# Designing a minibinder against YeeF, replacement by replacement

The target is YeeF from Bacillota, possibly a single domain of it.

Target sequence: MTEGGGVIKGREYSQHAMERMAPNTPQVRAELSRRAEKTAEQLGYKQGTQKYYEFCKKYVDPRNIPPSVIEDAIASTKPVAGKIVGTFVHETADVKVIVNANGKIVTVIPK

Starting binder: MSAEEFRRAEMRDPARAEAAARAGRYGEAIRLTERLLERNKNLYDDLEARGVDPEMAEEVFDVTMIYMEELKALRARQ

Here is the predicted structure of the unmutated complex.
């Protein structure tokens, strides 16, 4: 699993979105745990604290969302303005997909 | 900081950071993005500690992650 975001069929995805799209396998969870710990330390959370534990637990959230589910959500819905200025939300029964004005996938929220 | 002050800053600062980055002013973009990151991280910690608005906490968590990514990218280009 690569670090950073990526491009899938001409659409840019944030790293955060790709991490949540990843399959829920032991290999993926191990890599995400490593990334979670590094990120927690960068944000100033102290190893061994409840905040550190809760942050890592929330970070490691692979939901096995195929890119086709995300593309279908975008194609089948009209976007509504997101809570963050300059973002737009495509929502289906399965997923909430948040894009920016350029069409980059900012985050995905499974339902 | 009040909820209204937070909202106004969140509306203003991302556009300013983006404009600075497009102009090659990476130091300014980094400083603005660091402020966005700090405010959202602090709000996330507060919401989690209080336990009263889990939907908001989830959204603020996601936003914090996005600003982390943007900050890393800006620092790599500086």
């Amino acid at each position: 699993m690569t670090e950073g975001g990526g491009v899938i069929k001409g659409r840019e995805y944030s790293q955060h979105a790709m991490e949540r799209m990843a399959p829920n396998t032991p290999q993926v969870r191990a890599e995400l745990s490593r990334r979670a710990e590094k990120t927690a330390e960068q944000l100033g959370y102290k190893q061994g604290t409840q905040k550190y534990y809760e942050f890592c637990k929330k970070y490691v959230d692979p939901r096995n969302i195929p890119p086709s589910v995300i593309e279908d959500a975008i194609a089948s819905t009209k976007p509504v303005a997101g809570k963050i200025v300059g973002t737009f939300v495509h929502e289906t029964a399965d997923v909430k997909v948040i894009v920016n004005a350029n069409g980059k996938i900012v985050t995905v929220i499974p339902k | 900081m009040s909820a209204e002050e937070f909202r106004r800053a969140e509306m203003r600062d991302p556009a300013r950071a983006e404009a600075a980055a497009r102009a090659g002013r990476y130091g300014e973009a980094i400083r603005l993005t660091e402020r966005l990151l700090e405010r959202n991280k602090n709000l996330y910690d507060d919401l989690e500690a209080r336990g009263v608005d889990p939907e908001m906490a989830e959204e603020v968590f996601d936003v914090t992650m996005i600003y982390m990514e943007e900050l890393k990218a800006l620092r790599a280009r500086q």

Every structure and binding effect described here is a computed prediction rather than a measurement.

## R22->Q + L37->F

What does R22->Q + L37->F do to the starting binder? It ranks far lower. Binder position 22 makes no lasting target contact either way, and F37 meets the target's L43 as leucine did. The binder's D62, however, loses its hydrogen bond to target H16. The larger ring may shift the fit, though neither replacement is tested alone.

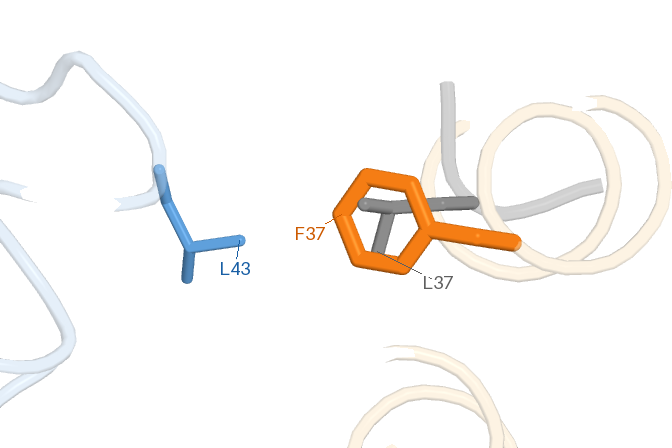
L37->F beside target L43, with the old side chain gray, the new one orange and target residues blue. Only one of the repeated predictions is pictured each time, with dashes for its possible hydrogen bonds; the text goes by what most predictions agree on, which may be fewer bonds.

## F61->Y + M65->Y

How does F61->Y + M65->Y fare in helix 3? Predicted affinity is much lower. The binder's F61 and M65 share a patch formed by target H16, T39, F55, K58 and Y59. Y61 keeps only F55 and K58, and Y65 only H16 and Y59. Hydroxyl-bearing rings probably fit this largely greasy surface poorly.

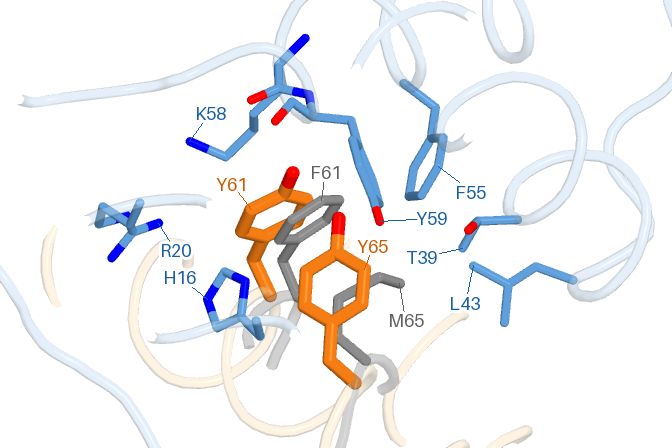
F61->Y + M65->Y among target H16, T39, F55, K58 and Y59.

## L37->M + Y44->I

What about L37->M + Y44->I in helix 2? The design comes out far behind in the prediction. M37 only grazes the target's L43, and I44 largely loses the contact that tyrosine made with target K58. A flat ring can lie along a lysine's carbon chain, which the shorter isoleucine may struggle to reach.

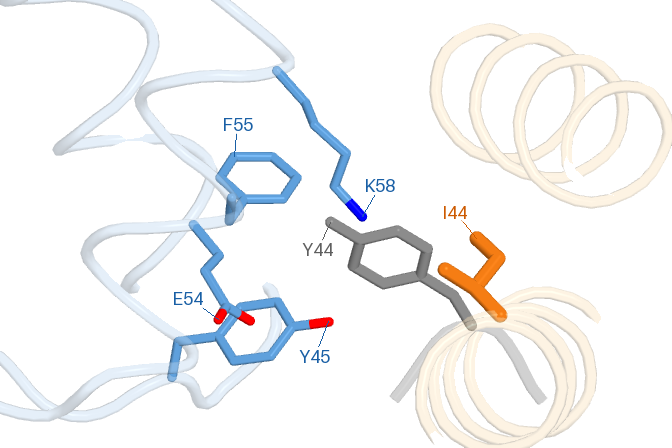
Y44->I near target F55 and K58.

## F61->E

What follows from F61->E alone? The binder is predicted to bind far worse. Its placement on the target becomes too uncertain to read new contacts. The likely cause is swapping a hydrophobic ring for a charge against the target's F55 and Y59.

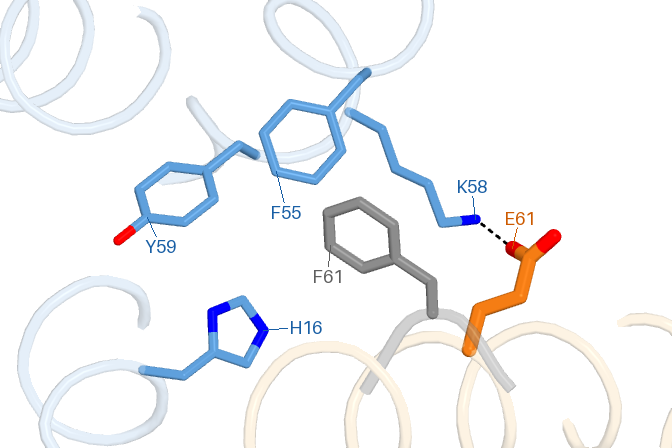
F61->E with target H16, F55, K58 and Y59.

## Y26->D + D45->L

Where does Y26->D + D45->L land? It ranks lower than the starting binder, still the current lead. Binder position 26 has no stable target contact before or after. The binder's D45 hydrogen-bonds to the target's Y45, whereas leucine cannot and hardly reaches it, a plausible part of the cost.

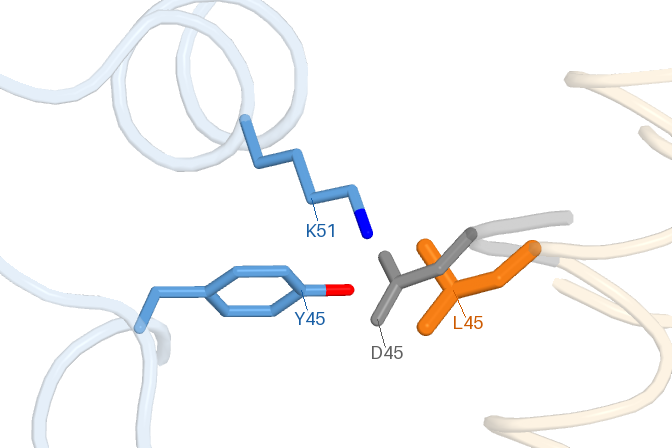
D45->L near target Y45 and K51.

## M11->R + P14->I + D45->E

What comes of M11->R + P14->I + D45->E? This step outperforms the start in silico and becomes the current lead. In helix 1, R11 keeps methionine's contact with target V85, and I14 adds one that proline lacked. The binder's E45 preserves the hydrogen bond to target Y45 and, being longer than aspartate, also reaches target K51 for a salt bridge. Either gain could matter, and all three replacements carry forward.

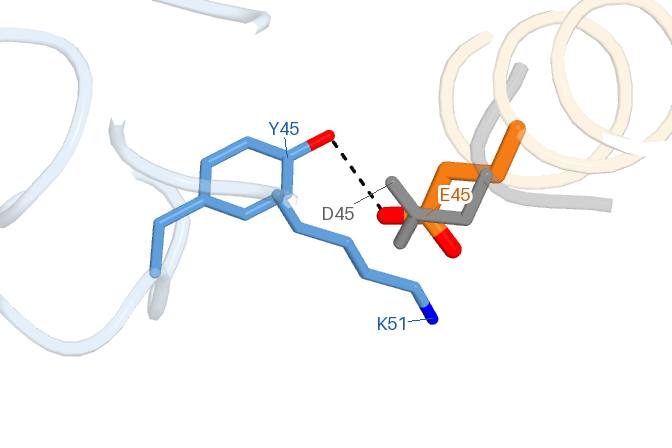
D45->E with target Y45 and K51.

## I14->S + K41->Y + E55->D

How does I14->S + K41->Y + E55->D compare with the current lead? It is predicted to bind much worse. The small S14 leaves the target's V85, and Y41 trades target L43 for F55 while staying against Y45. Shortening the binder's E55 breaks its salt bridge to target K96. The blame could lie with any of these.

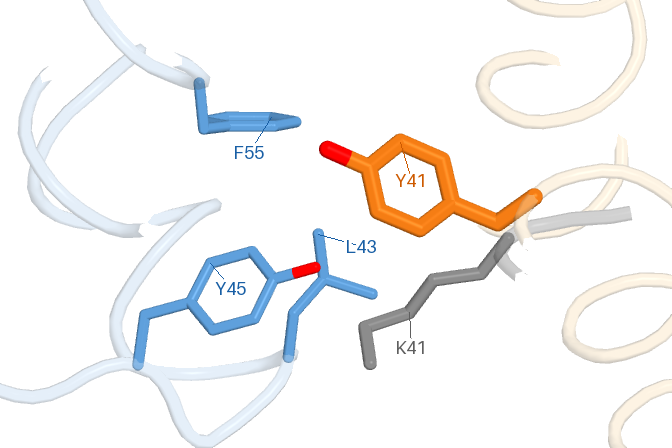
K41->Y near target L43, Y45 and F55.

## E45->Y + D62->T

What happens when E45->Y + D62->T replaces two acids? The design ranks far lower. The new tyrosine rests against target K51, without the salt bridge or the hydrogen bond to target Y45. T62 stays against target H16 and T107, but gives up aspartate's hydrogen bonds to them and its salt bridge to target R20. Polar contacts vanish at both sites, so neither can be singled out.

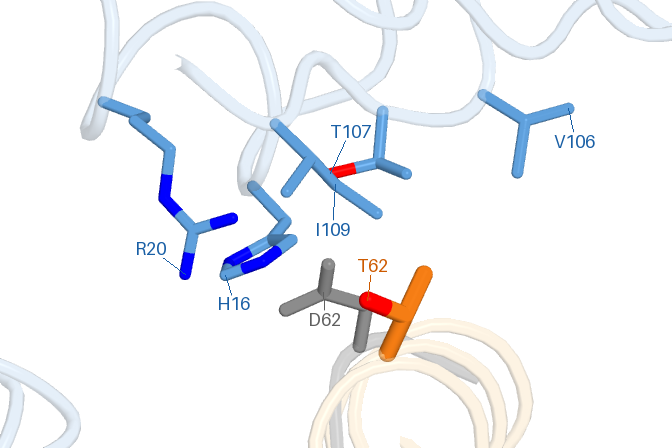
D62->T with target H16, R20, V106 and T107.

## K41->D + Y44->Q + E59->D

How does the binder take K41->D + Y44->Q + E59->D? Its predicted affinity falls sharply. D41 leaves target L43 and bonds with target Y45 and K51, while the binder's E45 loses its hold on that tyrosine. Q44 scarcely meets target K58, and D59 switches its salt bridge from target K96 to K83. The new polar pairs apparently fail to repay what is lost.

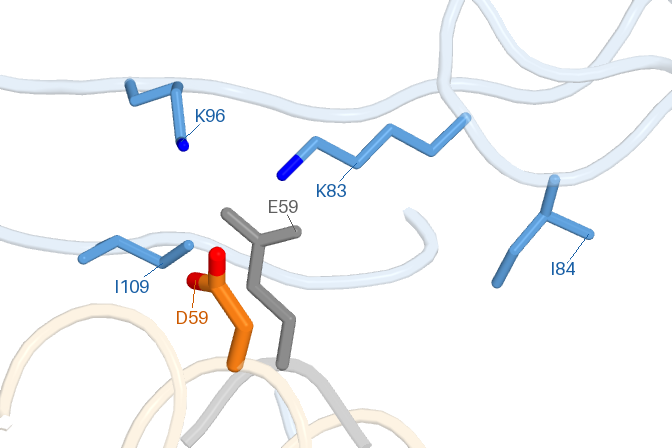
E59->D near target K83 and K96.

## K41->R + D62->P

And K41->R + D62->P? The ranking is about unchanged, so the current lead stays. R41 lies against target L43 and Y45 as lysine did. P62 still touches target H16 and T107, without aspartate's hydrogen bonds or salt bridge. Those bonds may be dispensable, or offset by new ones from the binder's E58 to target K58 and its E59 to the target's K83 backbone.

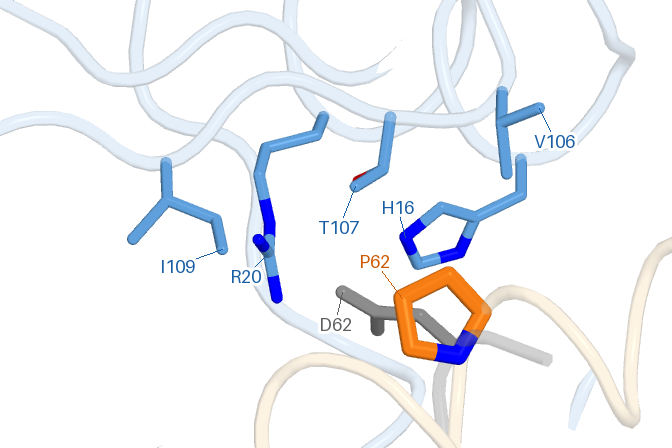
D62->P with target H16, R20 and T107.

## Y44->Q + E69->H

What is the effect of Y44->Q + E69->H? The design underperforms badly in silico. Q44 again fails to replace tyrosine against target K58. The binder's E69 hydrogen-bonds to the backbone of target Q15 and H16, while histidine merely touches Q15. A carboxylate is well suited to accepting backbone hydrogen bonds, so both losses may count.

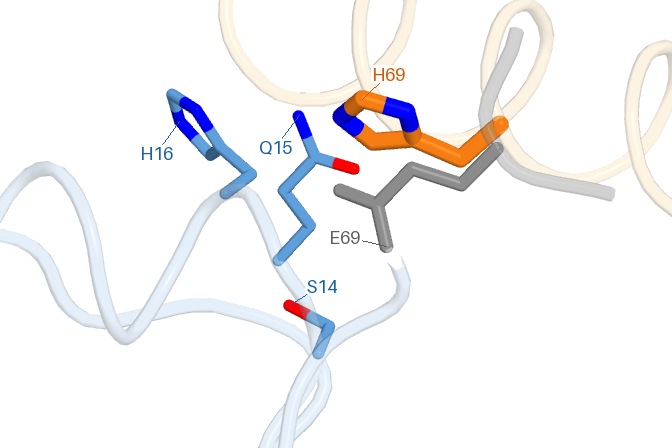
E69->H beside target S14, Q15 and H16.

## R7->Q + L37->E + E59->F

Where does R7->Q + L37->E + E59->F leave the design? It comes out well behind in the prediction. Q7 loses arginine's hydrogen bond to the target's K83 backbone, and E37 puts a charge against greasy target L43. F59 gives up the salt bridge to target K96 for contact with target I84 and I98, seemingly too little compensation.

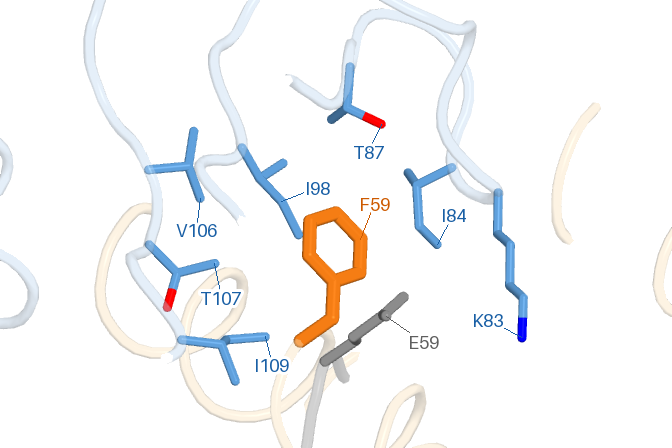
E59->F near target K83, I84 and I98.

## D62->W + V63->W

What do the neighboring tryptophans of D62->W + V63->W do? Predicted affinity is lower. W62 leans on target H16 and R20 without aspartate's polar bonds, and W63 spreads from target I84 onto K83, T87 and V106. Salt bridges from the binder's E48 and E59 disappear, suggesting that the bulk disturbs the surrounding fit.

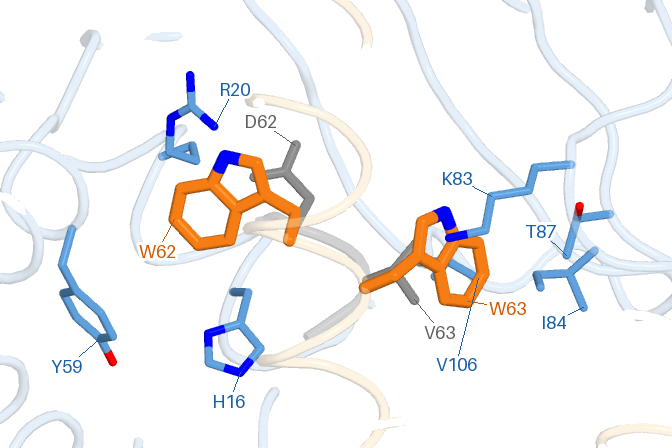
D62->W + V63->W with target H16, R20, K83, I84, T87 and V106.

## E10->D + M68->L

How does E10->D + M68->L turn out? It is predicted to bind better and becomes the current lead. D10 touches target V85 as glutamate did. L68 keeps target L43 but drops methionine's contacts with T39 and Q42, and the binder's K72 now hydrogen-bonds to that glutamine. The new bond may help, though the contacts do not clearly explain the gain.

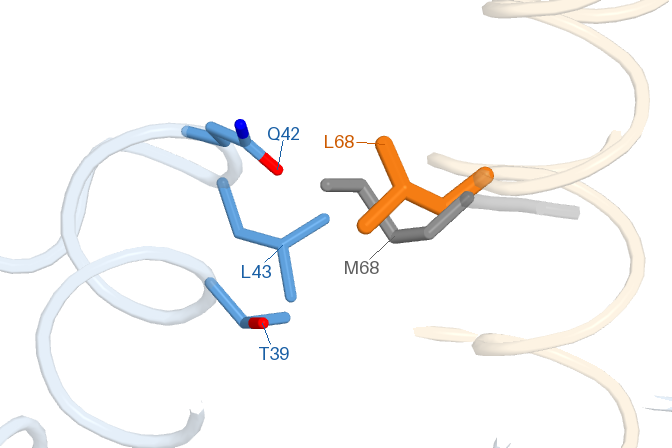
M68->L with target T39, Q42 and L43.

## F61->W

What does F61->W do by itself? It ranks far lower. Tryptophan keeps target F55, K58 and Y59 but loses H16, and the binder's E48 and E58 lose contacts too. Together with the tyrosine and glutamate results, this suggests a site closely matched to phenylalanine's size and nonpolar ring.

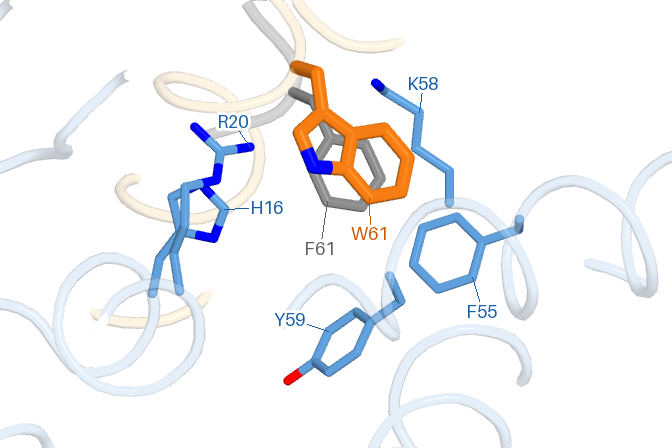
F61->W with target H16, F55, K58 and Y59.

## I66->F

How does I66->F fare? It comes out ahead in the prediction and becomes the current lead. The ring keeps target V106 and exchanges S14 for K104, which also gains a salt bridge with the binder's E70. Phenylalanine probably suits the lysine's long carbon chain. The binder's F61 loses target H16 here too, so that contact alone seems not to be decisive.

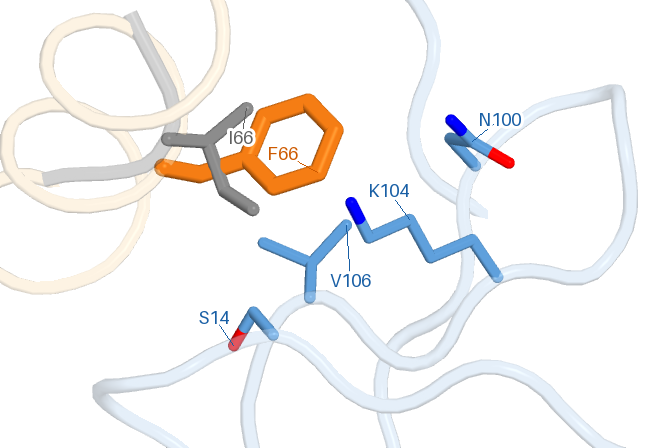
I66->F with target S14, K104 and V106.

## The best design

The best design carries E10->D + M11->R + P14->I + D45->E + I66->F + M68->L. It ranks far higher than the start, and its interface is modelled with confidence.

Final binder: MSAEEFRRADRRDIARAEAAARAGRYGEAIRLTERLLERNKNLYEDLEARGVDPEMAEEVFDVTMFYLEELKALRARQ

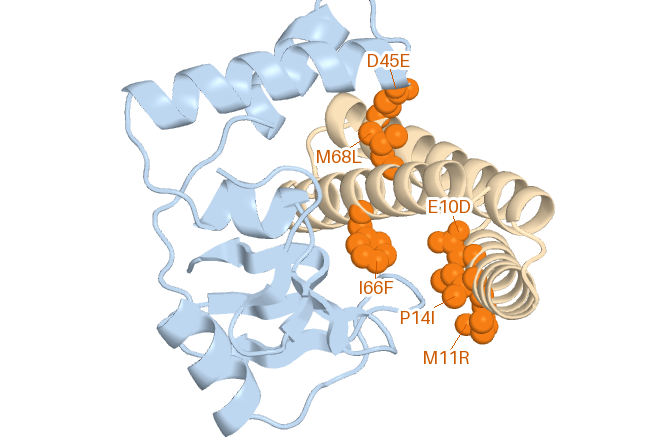
The final complex, with the target pale blue, the binder pale orange and side chains that differ from the start as orange spheres.

## What YeeF wants from a binder

The clearest preferences in the predictions come from single replacements: phenylalanine at binder position 61, against target F55, K58 and Y59, and at 66, against target K104 and V106. At 61, they disfavor both a charge and a larger ring.

The rest is inferred from combined replacements. The predictions favor flexible, nonpolar M65 beside F61, leucines at 37 and 68 against target L43, and I14 against target V85. They also favor tyrosine at 44 along target K58, and lysine or arginine at 41 across target L43 and Y45.

Among polar contacts, they favor glutamate at binder position 45 for target Y45 and K51, and at 69 for the target's Q15 and H16 backbone. The binder's D62 bonds to target H16, R20 and T107, although proline is tolerated there alongside R41. Paired tryptophans at 62 and 63 are disfavored, as are designs that strip the ring from 44 or the acid from 45 or 69.